Designing a minibinder against a plant MADS-box protein

A tyrosine on one of the target's helices stands out at this site, close to an exposed strand edge and a largely hydrophobic surface. The target is a MADS-box domain-containing protein from Mesangiospermae, and the sequence used may be just one domain of it. Nothing here rests on binding measurements: every structure and outcome is a prediction.

The target sequence: MGRGRVELKRIENKINRQVTFAKRRNGLLKKAYELSVLCDAEVALIIFSNRGKLYEFCSSSSMLKTLDRYQKCSYGAVEVSKPAKELESSYREYLKLKARYEELQRTQRCLVLQPYHSFGLPY

The 64-residue starting binder: ERIISVEEISESLDSDSSIVVFKDEDGNRFIIFILESGDWGVMAIILIRVNSDEDVEEVIEILR

Here is the predicted structure of the unmutated complex.
């Protein structure tokens, strides 16, 4: 008989606010790669900068499949996952906007456009 | 059938980060690493799936 255990321990979140974004971004990208080669692990990393620039890593061929698997497994059971769910939603919206931009670029003049806010501020 | 079982482990990490571990009935372990910024809320997530408890322990060590 299998069973689930729920052990909620939020030990502490040391409020050391001012680590630079670039240092943390580079550390996380390195860790995600290391995790993906260390064991048989499926890893997805999503980072948005304060300017809305996206940095991502996915060890599998499909970030969206990894996100779908995670979403189906986690969100019904644990409230602590809600901040990650919000970031995941922003990533999916960013992808939708990027796809529309690329489609427009193909059907319009050869105008090289970057998404204005890579985070995709939804107005 | 068995619902997806959930095992949460909060780990003390360097700053604004936390780890949550889920385990489903098929033996997958899902690890969520969440990094927050006071200015942004959530800045980053790492979603990790492994197949053993030993691998969960290794992941947690690397994330430390």
């Amino acid at each position: 008989m299998g069973r689930g255990r729920v052990e909620l321990k939020r030990i502490e979140n040391k409020i050391n606010r001012q680590v630079t974004f670039a240092k943390r971004r580079n550390g996380l990208l390195k860790k995600a790669y290391e995790l993906s080669v260390l064991c048989d692990a499926e890893v997805a990393l999503i980072i948005f900068s304060n300017r809305g620039k996206l940095y991502e890593f996915c060890s599998s061929s499909s970030m969206l499949k990894t996100l779908d698997r995670y979403q189906k497994c986690s969100y019904g059971a644990v409230e602590v996952s809600k901040p990650a769910k919000e970031l995941e939603s922003s990533y999916r919206e960013y992808l939708k906007l990027k796809a529309r931009y690329e489609e427009l670029q193909r059907t319009q003049r050869c105008l090289v456009l970057q998404p204005y806010h890579s985070f995709g501020l939804p107005y | 059938e068995r619902i997806i079982s959930v095992e949460e482990i909060s780990e003390s990490l360097d700053s604004d980060s936390s780890i949550v571990v889920f385990k489903d009935e098929d033996g997958n372990r899902f690890i969520i690493f969440i990094l927050e910024s006071g200015d942004w809320g959530v800045m980053a997530i790492i979603l990790i799936r492994v197949n053993s408890d030993e691998d969960v322990e290794e992941v947690i060590e690397i994330l430390r």

In the starting model, the binder's fourth strand paired with the target's, with backbone hydrogen bonds from binder M43, I45, L47 and R49 to target F48, I46, A44 and E42, respectively. Binder I32 and L47 lay against that tyrosine, Y70, and the binder's helix rested on target L35. Each candidate was made from the baseline, the best design up to that point, and compared with it.

(1) The first candidate, E7D, came out behind in the prediction. Neither acid at this position in the binder's first strand held a steady contact with the target. The binder shifted, bringing its E36 against target P83 while its W40 left target N50 and its V42 left target P83 and L87. The local contacts do not explain why it moved.

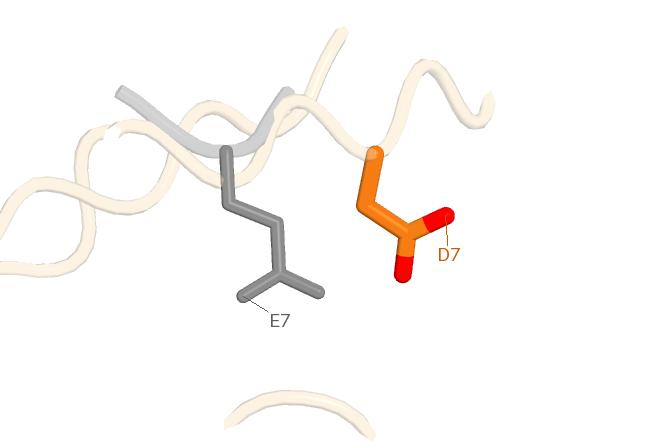
E7D, with the old binder laid onto the new pose, the old side chain gray and the new one orange; target residues, blue in these close-ups, are too distant to be drawn. Here and below, any dashes link polar atoms that lie close in one sampled model; a bond that most other predictions lack is treated as absent in the text.

(2) With E7D, I32F, A44M and R49Y together, the binder was far less likely to bind, by the model. It could no longer be placed reliably. In the baseline, binder I32 had touched target Y70, binder A44 had met target I47, and binder R49 had formed a salt bridge with target E42. Crowding and the loss of that charge pair are both plausible causes, and E7D had already been unfavorable alone.

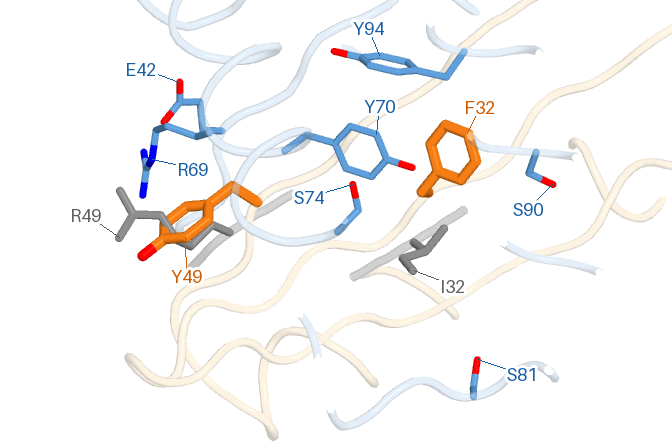
R49Y and I32F, with target residues including E42, R69 and Y70.

(3) I46M, in the middle of the pairing strand, improved the modelled interface. The isoleucine had reached only target L45, whereas methionine also met target L28, A32 and V43. Its longer, flexible side chain probably filled hydrophobic space between the target's helix and strand. Target Y70 also gained a contact with binder F30 and hydrogen bonds to the backbone of binder I48 and R49. This became the baseline.

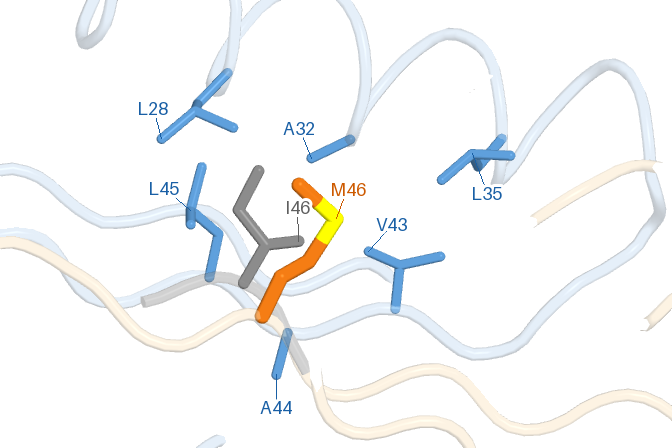
I46M among target L28, A32, L35, V43, A44 and L45.

(4) The candidate combining E1G, D16E, I31V and W40N was expected to be a stronger binder. In a binder loop, D16 had only grazed target R10 and R24, but the longer E16 formed a salt bridge with R24. Binder N40 kept the tryptophan's contact with target N50, and positions 1 and 31 had little contact before or after. The salt bridge is an attractive explanation, though it was never isolated. All four changes were carried forward.

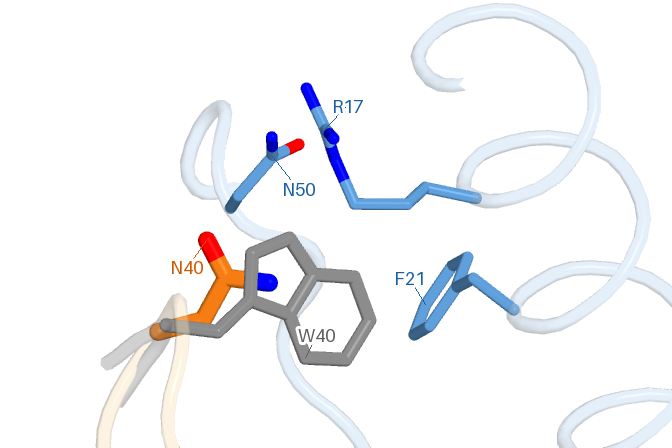
W40N, with target R17, F21 and N50.

(5) D14N, L35F, L63E and R64E together came out far behind in the prediction, with no dependable arrangement of the complex. D14N removed the charge from a binder residue paired with target R24, and L35F added bulk beside the same arginine. L63E put an acid at the end of the binder's helix, whose backbone had bonded to target K31, and R64E added another next door. Their separate effects are unknown.

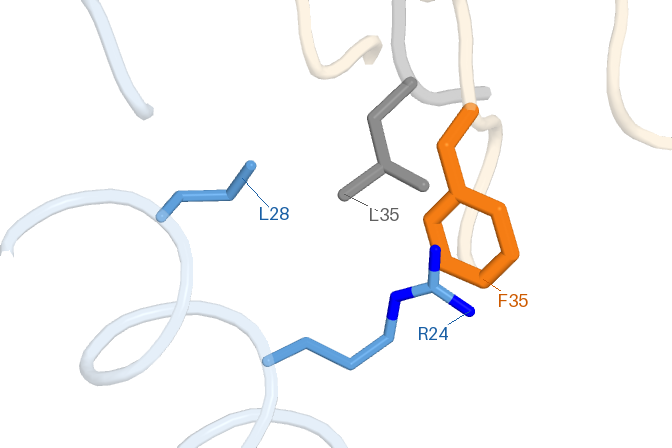
L35F beside target R24 and L28, with the variant laid onto the earlier design's pose.

(6) A candidate with I45L, L47H, N51Y and L63W was expected to be a much weaker binder. The model found no convincing way to dock it. Binder I45 and L47 had both belonged to the strand pairing, with L47 lying on target Y70. A polar histidine may have suited that spot poorly, but the bulky tryptophan or either remaining change could also have contributed.

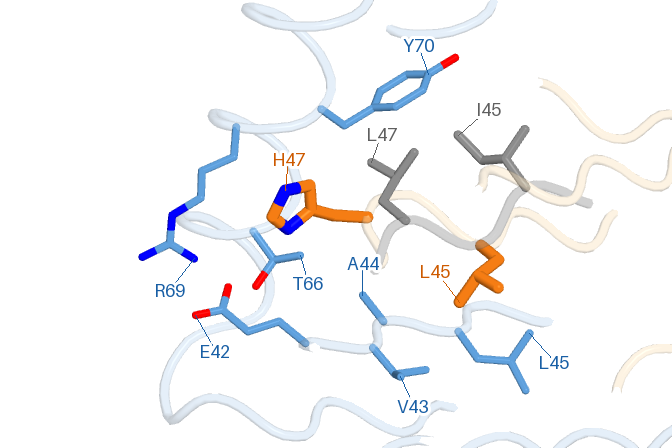
L47H and I45L, with target residues including A44, T66, R69 and Y70.

(7) D55L, in the binder's helix, left the prediction about level. The leucine settled against target C39, which the aspartate had only brushed, and binder I34 gained a contact with target P83. This extra hydrophobic contact brought no clear benefit, and the baseline stayed.

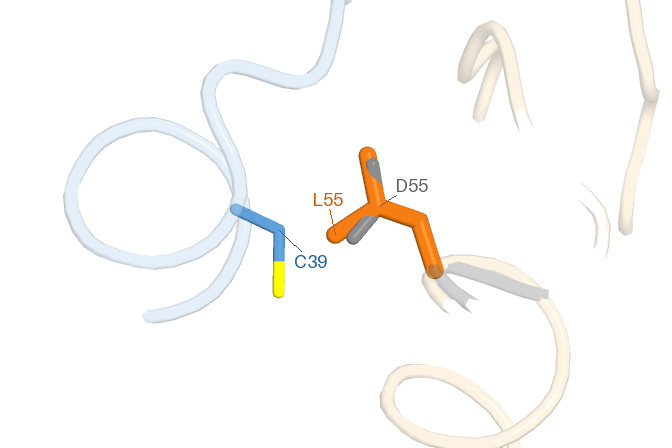
D55L beside target C39, with the old binder laid onto the new pose.

(8) With V59M, the modelled interface deteriorated sharply. The valine, also in the binder's helix, had rested on target L35; methionine kept that contact and extended to target C39. The contacts alone do not account for the loss, although a longer side chain may have been hard to accommodate here.

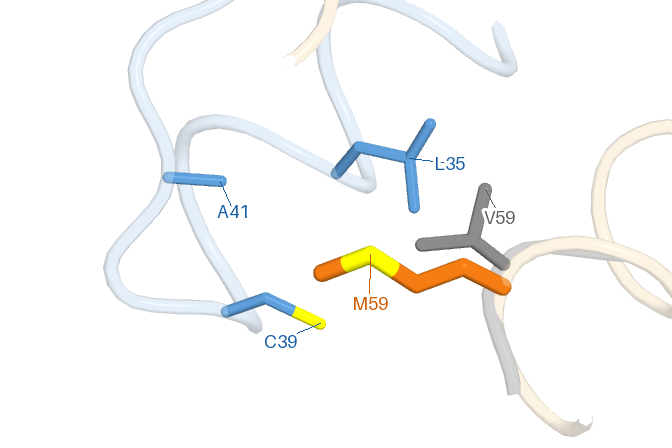
V59M with target L35, C39 and A41, the old binder laid onto the new pose.

(9) Combining E16L, N40D, E58F and V59T made the binder far less likely to bind, by the model, and left its position uncertain. Leucine could not preserve binder E16's salt bridge to target R24, and threonine put a hydroxyl where binder V59 had met target L35. Either might have been costly, but neither can be separated from N40D, beside target N50, or E58F, at a position with no steady contact.

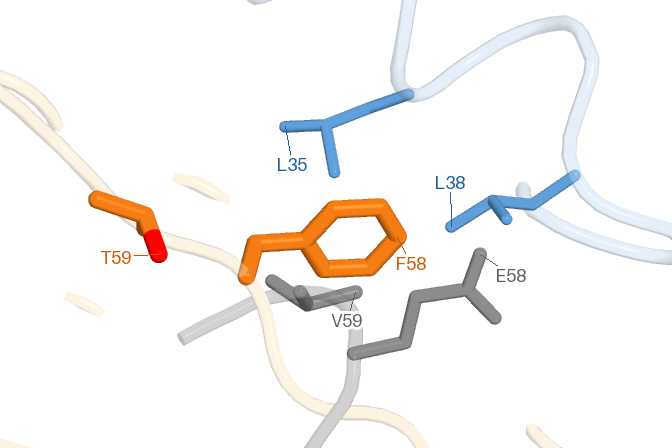
V59T and E58F near target L35 and L38, with the variant laid onto the earlier design's pose.

(10) The candidate with I34L, N40D, M43R and M46I came out behind in the prediction. Returning binder position 46 to isoleucine gave up target L28, A32 and V43, a likely contributor given candidate 3. Binder R43 kept the backbone bond to target F48 but lost the methionine's contact with target F21. Binder L34 reached target L87, while binder D40 only skimmed the loop around target N50. The whole binder also moved, losing contacts with target V80 and A84.

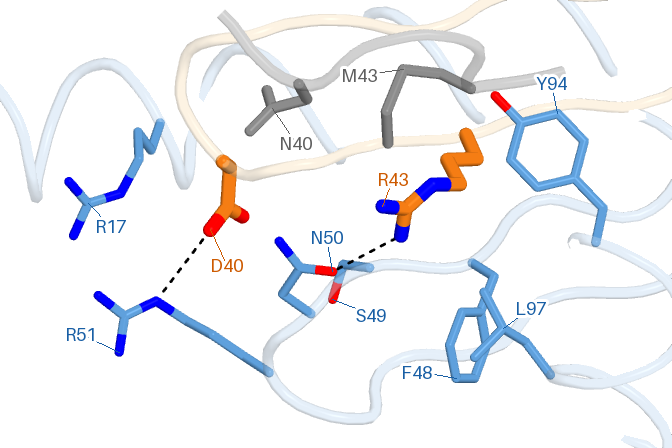
M43R and N40D, with target residues including R17, F48, S49, N50 and R51.

(11) L35V made little difference to the modelled interface. The leucine in the binder's third strand had lain against target R24, while the shorter valine only grazed target R24 and L28. That packing appeared dispensable, but the change was not kept.

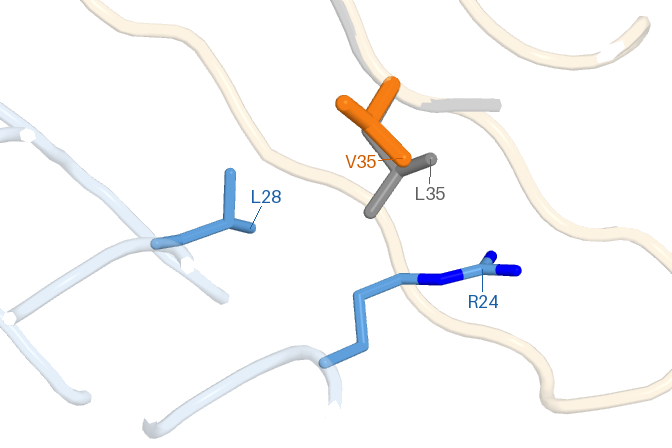
L35V beside target R24 and L28.

(12) The I62L candidate was expected to bind about as well as the baseline, which stayed in place. Near the end of the binder's helix, leucine kept the contact with target L35. It traded packing against target K31 for a backbone hydrogen bond to it, while binder L63 lost its own such bond, so the interaction essentially moved by one residue.

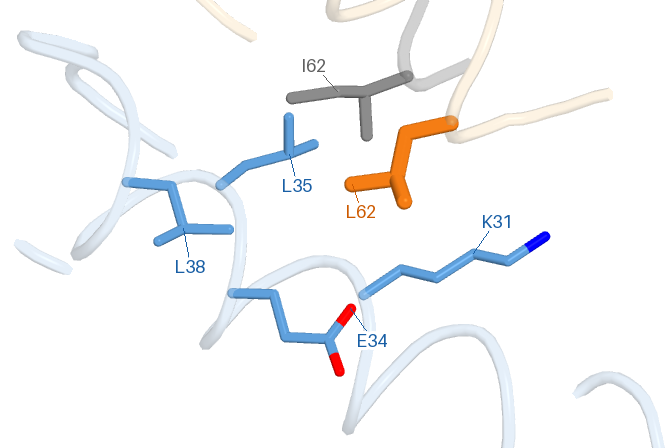
I62L with target K31, E34, L35 and L38.

(13) L47A was expected to give a weaker binder. The backbone bond to target A44 survived, but alanine could not reach target Y70 as leucine had. A new contact between binder I34 and target P83 did not compensate. This suggests that the side chain's cover of the tyrosine ring mattered in addition to the strand pairing.

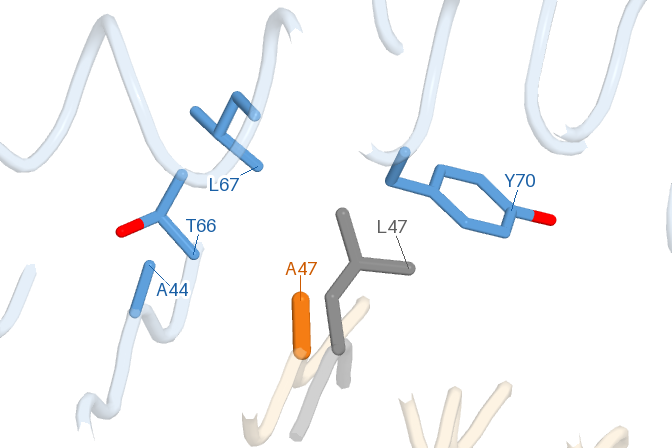
L47A with target A44, T66, L67 and Y70.

(14) I48Y came out far behind in the prediction, and no reliable complex emerged. The isoleucine had pointed from the pairing strand toward target L35 and V43. A large ring tipped with a hydroxyl probably did not fit between these aliphatic side chains.

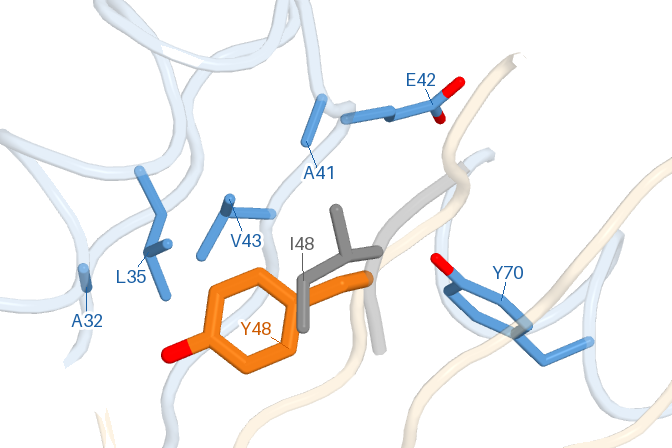
I48Y with target residues including A32, L35, A41 and V43.

(15) With D39E, the binder was about as likely to bind, by the model. Both acids in this binder loop formed a salt bridge with target R17, and glutamate also lay against the arginine's side chain. Either length seemed adequate, and D39 was retained.

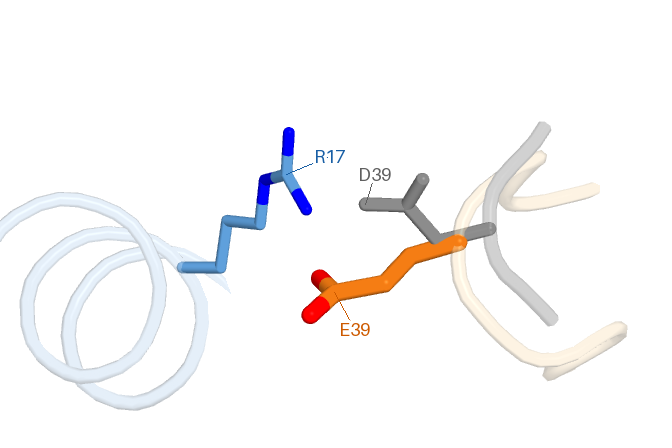
D39E beside target R17.

(16) V6I, N40L, M46V and I48V together were expected to weaken binding greatly. The model could not settle on a placement. Binder M46 and I48 had jointly covered target L28, A32, L35, V43 and L45, so shortening both may have left that patch underfilled. The effects of N40L, next to target N50, and V6I, which had no steady target contact to lose, could not be separated out.

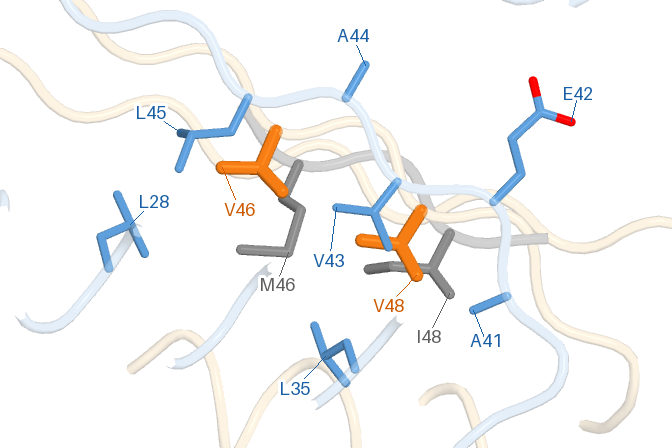
M46V and I48V, with target residues including L28, L35, V43 and L45.

(17) The candidate carrying I3V, M43R, I45L and I62R came out roughly even in the prediction. Binder V3 kept target C73 and added A77. Binder R43 lost target F21 but met L87 and hydrogen-bonded to S90, while binder L45 kept target A84 and L87. The strand's backbone bonds held, and binder R62 still lay on target L35, presumably through its aliphatic stem. Gains and losses may have cancelled, and nothing was carried forward.

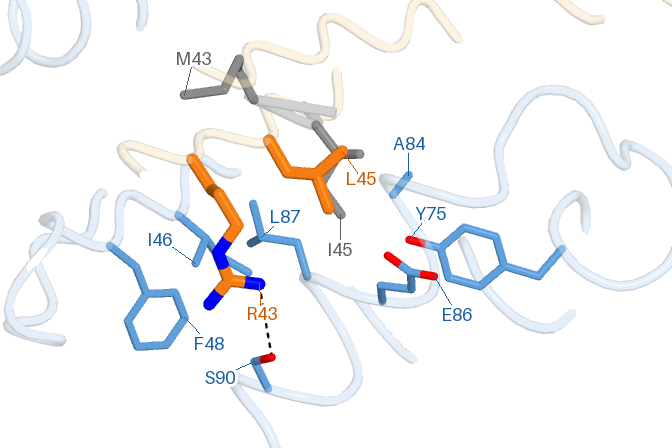
I45L and M43R, with target residues including I46, F48, A84, L87 and S90.

(18) I3V, I32E, D39A and A44R caused the modelled interface to deteriorate severely, leaving no trustworthy docking. I32E introduced a charge where the binder had met target Y70, A44R put a long, charged side chain where alanine had met target I47, and D39A removed the acid paired with target R17. These seem likelier causes than I3V, which candidate 17 had accommodated.

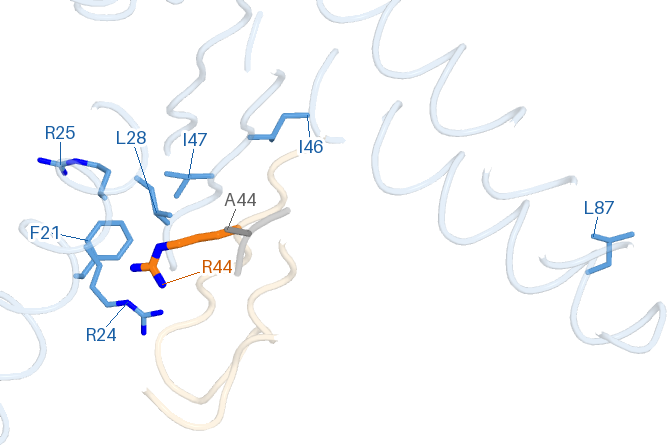
A44R with target residues including F21, R24, R25, L28 and I47.

(19) With F30W, I32V, V42S and I45L, the candidate came out ahead in the prediction. The larger ring of binder W30 spanned target R69, Y70 and C73, while binder V32 stayed on Y70. Binder V42 had touched target P83 and L87; serine instead met target F21 and S49 and hydrogen-bonded to the backbone of N50. Binder L45 preserved the strand pairing, and binder D24 gained target C73. Broader aromatic cover and the new hydrogen bond could both have helped, and all four changes were kept.

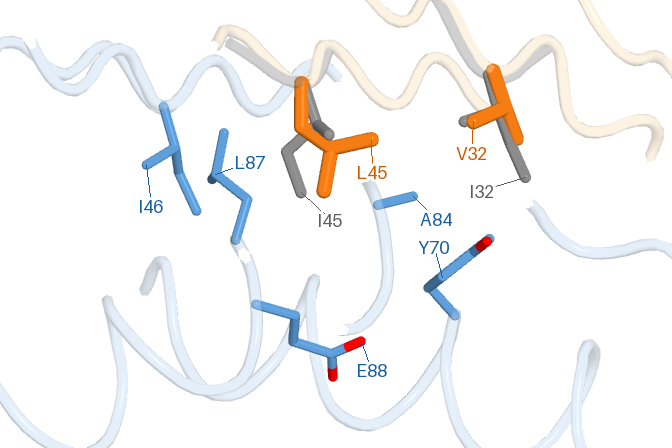
I45L and I32V, with target I46, Y70, A84, L87 and E88.

Candidate 19 was the best design overall, combining its changes with those of candidates 3 and 4. It came out far ahead of the start in the prediction, with a confidently modelled interface.

The final sequence: GRIISVEEISESLDSESSIVVFKDEDGNRWVVFILESGDNGSMALMLIRVNSDEDVEEVIEILR

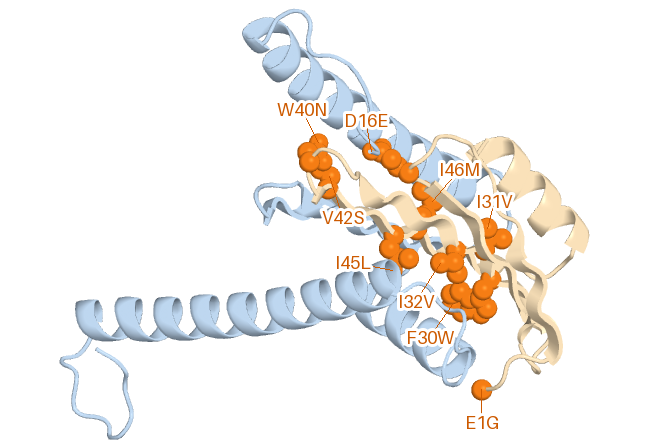
The whole final complex, with the target pale blue, the binder pale orange and the side chains that differ from the start as orange spheres.

For this target, the predictions favor a binder strand that pairs with target E42 through F48 and carries well-fitted hydrophobic side chains. The clearest preferences were methionine at binder position 46, reaching target L28, A32, V43 and L45; leucine at 47, covering target Y70; and isoleucine at 48 and valine at 59, both against target L35. Binder position 45 accepted isoleucine or leucine against target A84 and L87.

Around that core, with support only from grouped changes, the predictions favor an aromatic at binder position 30 and a small aliphatic residue at 32 on target Y70, and serine at 42 near target N50. They also favor keeping acids at binder positions 14 and 16 for target R24 and at 39 for target R17, and arginine at 49 for target E42. Binder positions 35, 55 and 62 were more forgiving. The model argues against tyrosine at binder position 48, methionine at 59, alanine at 47 and aspartate at 7 and, less certainly, against bulk or charge at 32 and 44.